Client: The target is the transcriptional regulatory protein SrrA, with this sequence: MTVTAAGQVVSLTVREFEILALLMSNPQKVFTRAQLYEEVWGEEFFGDDNTVNVHVSNLRSKLNRACGTEYIKTVWGIGFKMNEL

The starting binder is: SLSKRMKRLIAAAFLLAYLQAEKVAEAGEPGKAKFRFDFSRDEDGNFELVLEDEINGARIRAEKTKDEVVVTVTNPSANLAKFALRMHEYFLNQ

A model of the two together, with the target as the first chain:
């Protein structure tokens, strides 16, 4: 038997949260990996780093599990954007 | 006194809370609500916010620490979801 409290919890790493905040700040914009990396990590992006892809994958999974809907769209060959709500 | 970056983070916290609350708030029931908003931050950019309906006990808490952000929605309702979305839009457009 599961006792369900009337609470729901979502936990993101700060990096995942900052990526989400950027995407939602301009939901029509497709952000490149370089744009996300440089804004969130504050360092130059060199193009062969998988860091953004891993963080977006984790963020996408956490949002889907918590809220049941795909909120982040991959624009293949370009980057990522917020899906419509 | 809040930076554009901080406003963006606050707006994101309310969007997360809205998404959590809306999945249980499909009933859309009318009712009276009285919201209180509390926000605090430290010099390292950590923060806590609380949005609470003092009549019905519906509540959003978002806490950003050094390593993670935790958003908790308690007793979600249509009024909480609606107000969370309004707060998201407010802070996004500042």
């Amino acid at each position: 038997m599961t006792v369900t409290a009337a609470g729901q919890v979502v936990s993101l790493t700060v990096r995942e949260f900052e990526i989400l905040a950027l995407l939602m700040s301009n939901p029509q914009k497709v952000f490149t990996r370089a744009q996300l990396y440089e804004e969130v990590w504050g360092e130059e992006f060199f193009g062969d780093d998988n860091t953004v892809n891993v963080h977006v994958s984790n963020l996408r999974s956490k949002l889907n599990r918590a809220c049941g809907t795909e909120y982040i769209k991959t624009v293949w060959g370009i980057g990522f954007k917020m899906n419509e709500l | 006194s809040l930076s554009k970056r901080m406003k963006r983070l606050i707006a994101a916290a309310f969007l997360l809370a809205y998404l959590q609350a809306e999945k249980v708030a499909e009933a859309g029931e009318p009712g009276k609500a009285k919201f209180r908003f509390d926000f605090s931050r430290d010099e390292d950019g950590n923060f806590e916010l609380v949005l609470e309906d003092e009549i019905n006990g519906a509540r959003i808490r978002a806490e950003k620490t050094k390593d993670e952000v935790v958003v908790t929605v308690t007793n979600p309702s249509a009024n909480l979801a609606k107000f969370a979305l309004r707060m998201h839009e407010y802070f996004l457009n500042q």

Consultant: Every structure and every effect on binding here is a computational judgment from a modelled interface, with nothing measured.

Client: K23, in the binder's first helix, hydrogen-bonds to the backbone of target A66 and rests against C67. Is the K23R mutant predicted to be a worse binder than the starting design?

Consultant: No, it is predicted to bind about the same. Arginine keeps both interactions, probably because it too offers a long stem ending in a hydrogen-bond donor. The starting design remains the parent, the best so far, on which the next mutant is built.

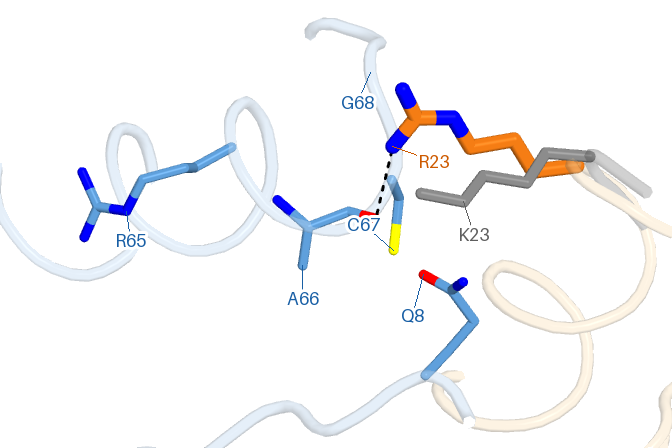
K23R near target A66 and C67, with the old side chain gray, the new one orange and target residues blue. Only one of the repeated predictions is pictured each time, with dashes for its possible hydrogen bonds; the text goes by what most predictions agree on, which may be fewer bonds.

Client: V73, in the binder's fourth strand, makes a backbone hydrogen bond with target Q8. Does V73A improve predicted recognition?

Consultant: No, predicted recognition worsens sharply, so valine stays. Alanine only grazes target A6, G7 and Q8, and the backbone bond disappears, although binder K23 gains one to the backbone of target R65. Valine favors a strand conformation more than alanine does, so it may hold this stretch in shape for pairing.

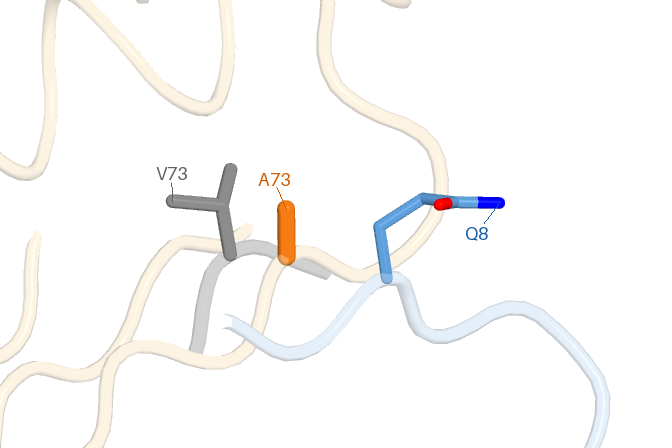
V73A beside target Q8.

Client: Binder Q20, in the first helix, hydrogen-bonds to the backbone of target Q8 and lies against V10. Would Q20M raise, lower or preserve binding?

Consultant: It raises predicted binding, and this mutant becomes the parent. Methionine gives up the hydrogen bond but lies along target Q8, V9 and V10, while binder L19 loses touch with target C67. A flexible, nonpolar chain seems to suit this valine-bearing strand better than an amide does.

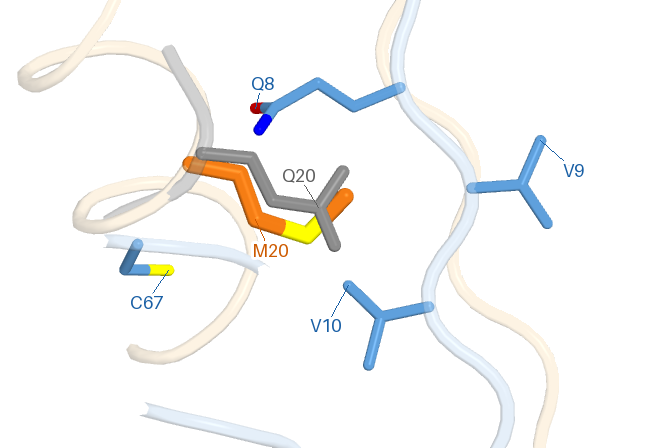
Q20M with target Q8, V9, V10 and C67.

Client: In the new parent, L16 of the first helix only brushes target V10, L12, L20 and L63. Does L16I weaken the interaction?

Consultant: Yes, the modelled interaction weakens, and leucine is kept. Isoleucine settles against target V10, F17 and L20, and binder L19 regains target C67. However, binder R8 loses its salt bridge to target E39 and its contacts with A21 and L22. Branching close to the backbone may shift the helix, improving local packing at a cost farther along.

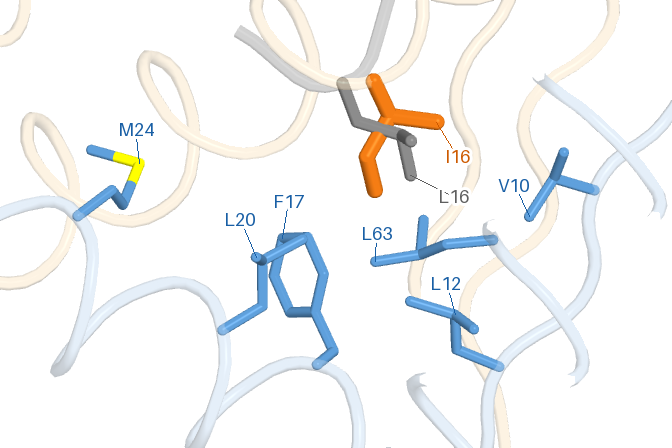
L16I among target V10, L12, F17, L20, M24 and L63.

Client: Binder V71, in the fourth strand, pairs backbone to backbone with target V10. How would you rate V71L: helps, hurts or neutral?

Consultant: Neutral, by prediction, so the parent stands. Leucine keeps the pairing, which needs no particular side-chain atoms. Binder N75 loses its backbone bond to target A6, apparently at little cost.

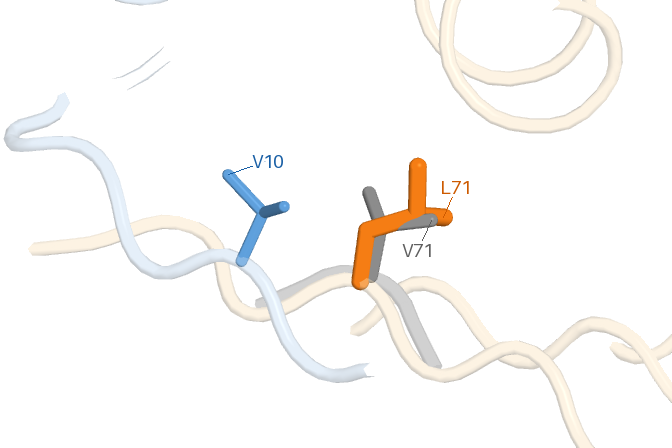
V71L beside target V10.

Client: A12, in the binder's first helix, nestles against target F17, A21 and M24. Is the binder worse after A12M?

Consultant: Yes, it is predicted to bind far worse, and the substitution is dropped. Methionine touches the same residues, and binder L16 picks up target V10. But the bridge from binder R8 to target E39 breaks, binder A13 leaves target F17, and binder K23 leaves target C67. Methionine may be unsettling the helix by pressing into the spot alanine filled.

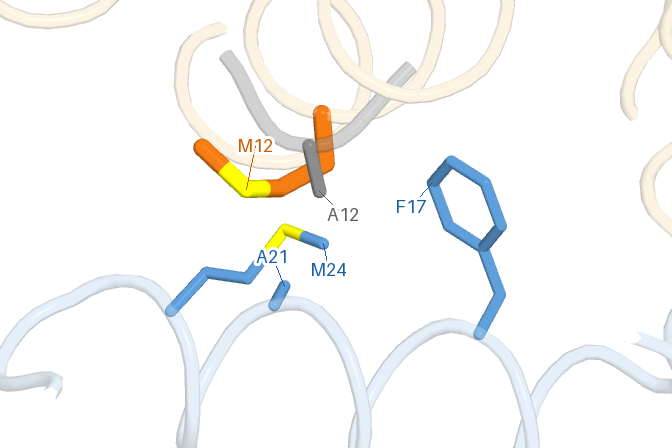
A12M against target F17, A21 and M24.

Client: Binder E68, in the fourth strand, hydrogen-bonds to target S11. Does E68S confer better recognition?

Consultant: No, predicted recognition is essentially unaffected, and the parent is unchanged. Serine loses the bond and only skims target S11 through V14. That bond probably adds little, as is common where water can replace a polar partner.

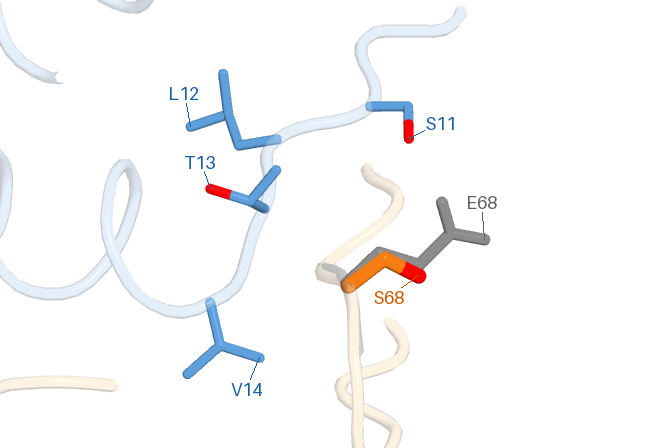
E68S alongside target S11, L12, T13 and V14.

Client: The parent's M20 lies along target Q8, V9 and V10. Does M20F raise, lower or preserve binding?

Consultant: It lowers predicted binding greatly, so methionine stays. Phenylalanine keeps those contacts and adds target A66, and binder L16 gains target V10 and L12. Meanwhile binder R8 loses target L22, and binder N75 loses its backbone bond to target A6. Being nonpolar is evidently not enough: a rigid ring may fit poorly where methionine can bend.

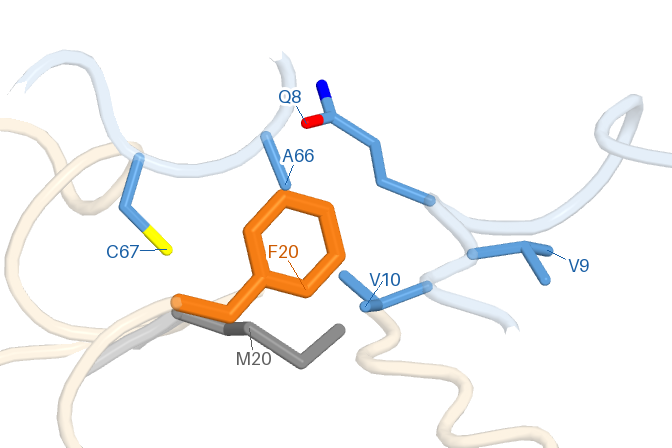
M20F with target Q8, V9, V10, A66 and C67.

Client: K64, in the binder's third strand, leans on target V14. Would K64W weaken the interaction?

Consultant: No, the predicted interaction hardly changes, and lysine is retained. Tryptophan contacts target F17 instead, while binder A13 loses its own contact with that ring. This looks like an even exchange of nonpolar contacts.

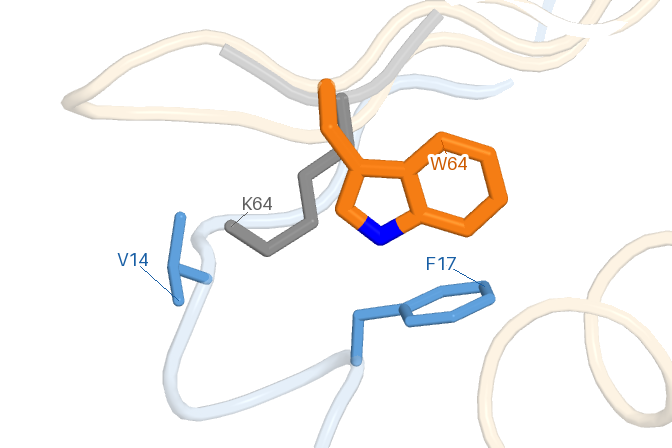
K64W near target V14 and F17.

Client: Binder R5, early in the first helix, forms a salt bridge with target E18. Does R5H help, hurt or make no difference?

Consultant: It makes no real difference to the prediction, so the parent stands. Histidine, shorter and mostly uncharged, scarcely reaches target E18. This bridge near the end of the helix appears dispensable.

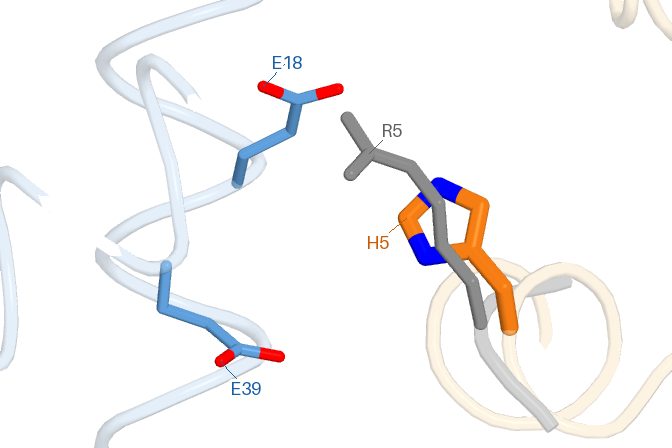
R5H with target E18 and E39.

Client: Binder L15, in the first helix, touches target M24 and L85. Is L15V expected to bind worse than the parent?

Consultant: No, it is expected to bind about as well, and leucine stays. The shorter valine keeps target M24 but loses L85, while binder L16 gains target L20. Either the lost contact is minor or the new one offsets it.

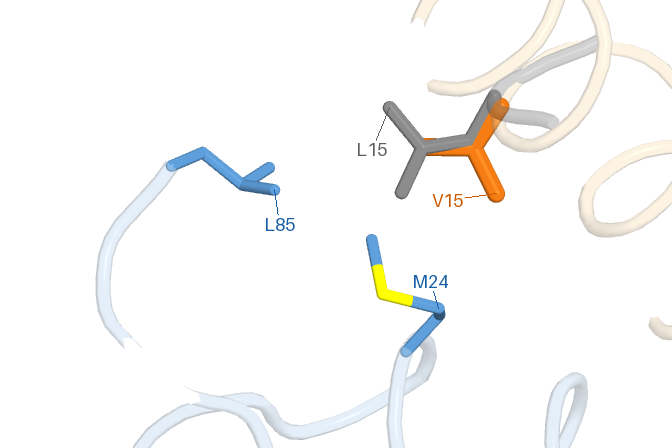
L15V near target M24 and L85.

Client: E63, in the binder's third strand, has no stable contact with the target. Does E63R improve recognition?

Consultant: No, predicted recognition is much the same, and the parent is kept. Arginine finds no steady partner either, which probably explains why reversing the charge matters so little.

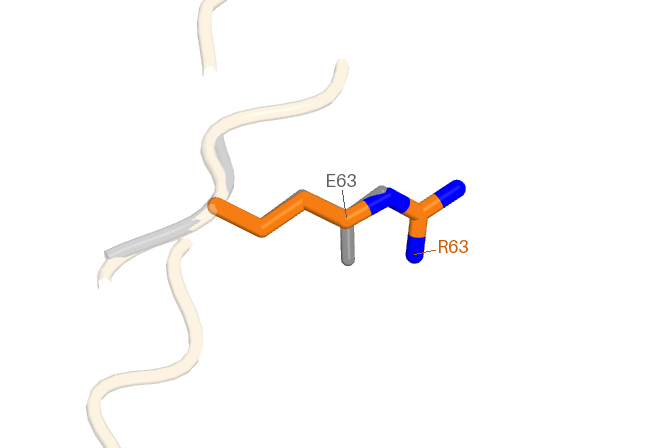
E63R, with no target residue close enough to be drawn.

Client: Back at binder M20, with its contacts to target Q8, V9 and V10, would M20R raise, lower or preserve binding?

Consultant: It lowers predicted binding, so methionine stays. Arginine hydrogen-bonds to target Q8 and the backbone of A66, and packs against both, as well as V10. Binder L16 and L19 gain target L12 and C67, respectively, but both position 20 and binder T72 lose target V9. The new bonds may not repay the cost of putting a charge on a partly nonpolar patch.

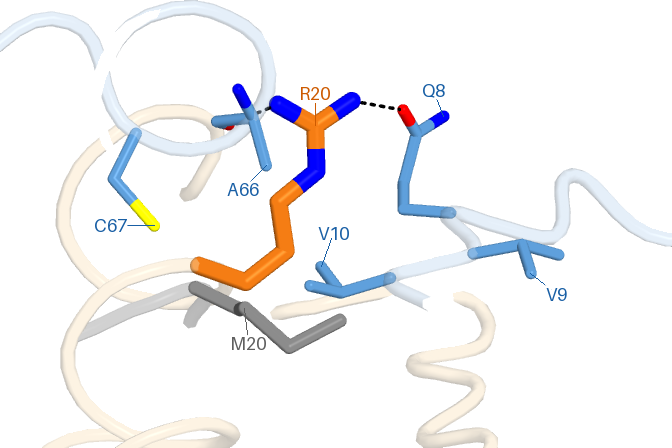
M20R with target Q8, V9, V10, A66 and C67.

Client: Binder L9, in the first helix, sits against target F17 and E18. Does L9Y weaken the interaction?

Consultant: No, the modelled interaction is essentially unaffected, and the parent is unchanged. Tyrosine keeps both contacts, reaches target A21 and hydrogen-bonds to E18. There seems to be room for a ring, though the added contacts bring no clear benefit.

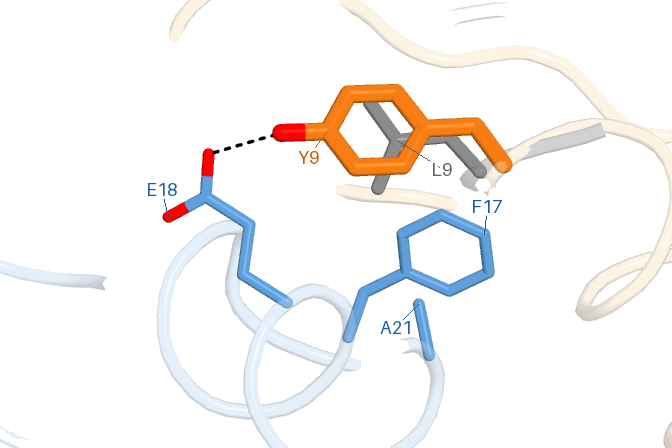
L9Y against target F17, E18 and A21.

Client: The parent still has A12 against target F17, A21 and M24. How do you rate A12Y?

Consultant: Neutral in the predictions, so alanine remains. Tyrosine trades target F17 for S25 while keeping A21 and M24. Binder R8 loses its packing on target A21, L22 and S25 but keeps the bridge to E39. Binder L16, K23 and V70 gain contacts with target L20, the C67 backbone and S11, respectively. Size alone therefore cannot explain the A12M result. Tyrosine may escape crowding by pointing toward target S25, though the contacts don't settle this.

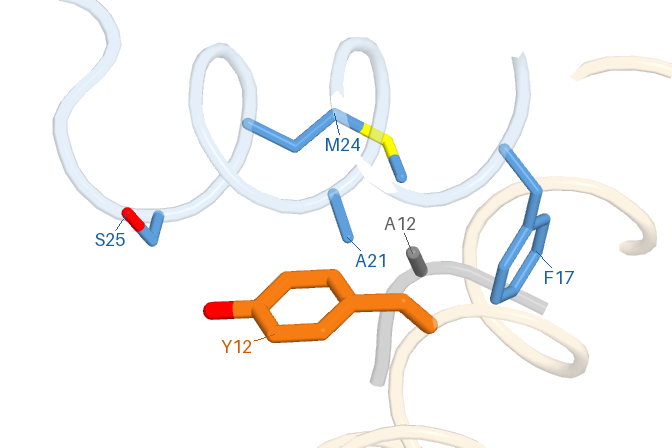
A12Y with target F17, A21, M24 and S25.

Client: What about M20A, shortening the binder side chain that spans target Q8, V9 and V10? Is that a worse binder?

Consultant: Yes, it is predicted to bind worse, and methionine is kept. Alanine touches only target V9. Binder T72 loses that same valine and binder N75 its backbone bond to target A6, while binder L16 gains target L12 and F17, and binder L19 gains target C67. Alanine is probably too short to cover the strand. With glutamine, phenylalanine and arginine also trailing methionine, the site seems to need reach, flexibility and nonpolar character together.

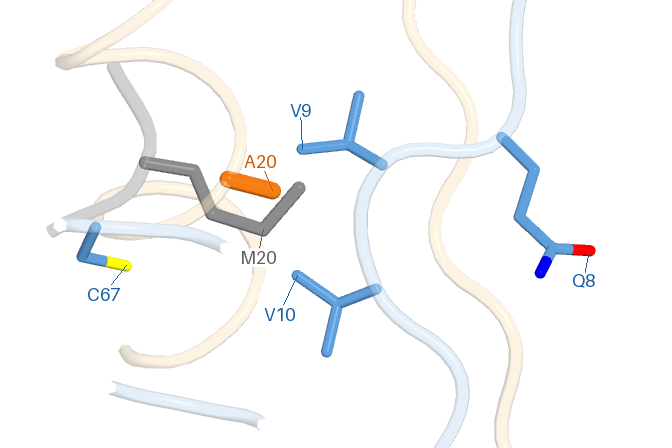
M20A with target Q8, V9, V10 and C67.

Client: Does E68A, at the binder glutamate that hydrogen-bonds to target S11, improve recognition?

Consultant: No, predicted recognition is about level, so the parent stands. Like serine, alanine makes only glancing contact with target S11 through V14. Together these mutants suggest the side-chain bond is optional.

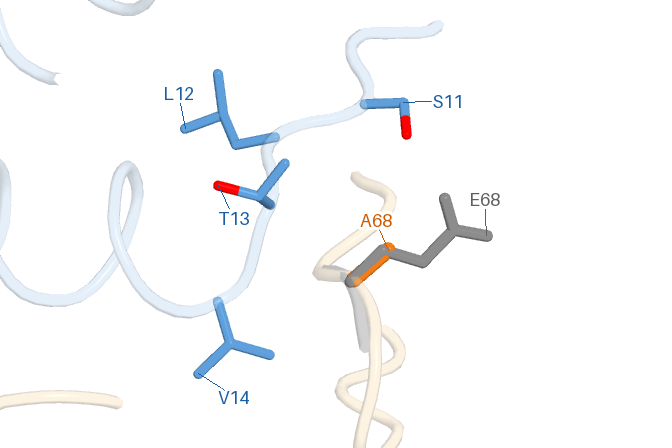
E68A alongside target S11, L12, T13 and V14.

Client: E22, in the binder's first helix, makes no lasting contact with the target. Does E22R raise, lower or preserve binding?

Consultant: It raises predicted binding, and this mutant becomes the parent. Arginine hydrogen-bonds to target Y71 and the backbone of L85, while binder A13 loses target F17. The longer side chain, tipped with donors, probably reaches acceptors that glutamate could not use. The same substitution did little at binder position 63, so having partners within reach seems to be what counts.

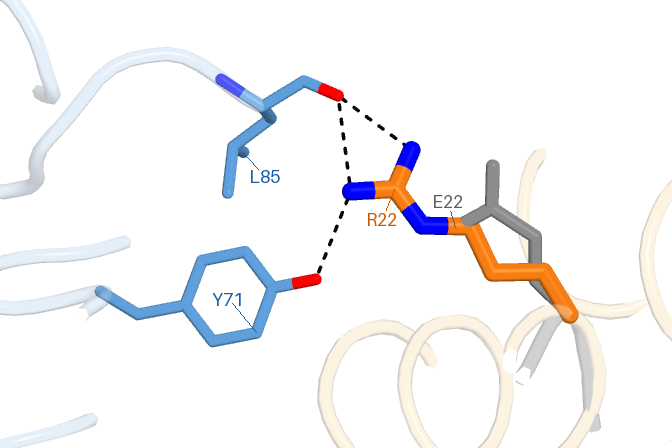
E22R with target Y71 and L85.

Client: Which design is best overall?

Consultant: The Q20M/E22R mutant, which has a confidently modelled interface and is predicted to bind far better than the starting design: SLSKRMKRLIAAAFLLAYLMARKVAEAGEPGKAKFRFDFSRDEDGNFELVLEDEINGARIRAEKTKDEVVVTVTNPSANLAKFALRMHEYFLNQ

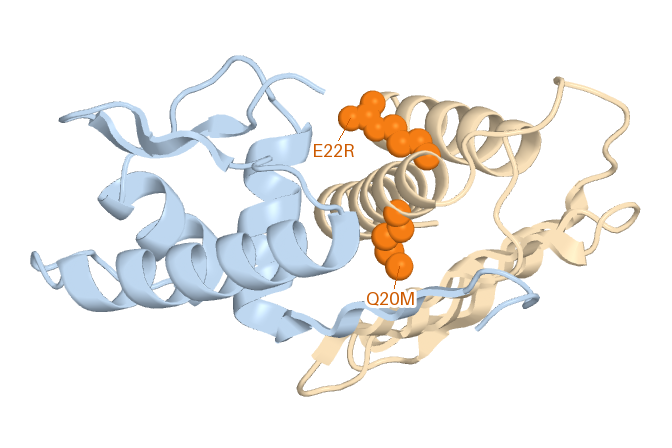
The whole final complex, with the target pale blue, the binder pale orange and the side chains that differ from the start as orange spheres.

Client: What does this target want from a binder?

Consultant: The predictions favor a paired strand alongside a well-seated helix. Binder D67, V69, V71, V73 and N75 make backbone bonds with target V14, L12, V10, Q8 and A6. Valine is preferred to alanine at binder position 73, whereas position 71 also accepts leucine.

The binder's first helix covers the nonpolar surface around target F17, A21 and M24. Here the predictions favor a flexible, nonpolar methionine at binder position 20, against target Q8 through V10, and arginine at 22, donating hydrogen bonds to target Y71 and L85. Binder position 16 does better with leucine than isoleucine, and position 12 takes alanine or tyrosine but not methionine. The bridge from binder R8 to target E39 looks worth preserving, since both mutants that broke it fared worse, though R8 itself was never substituted.

Binder positions 5, 9, 15, 23, 63, 64 and 68 tolerated the substitutions tried, without clear gain. The predictions argue against a ring, a charge or a very short side chain at position 20, and against adding local contacts at the expense of how the whole helix sits.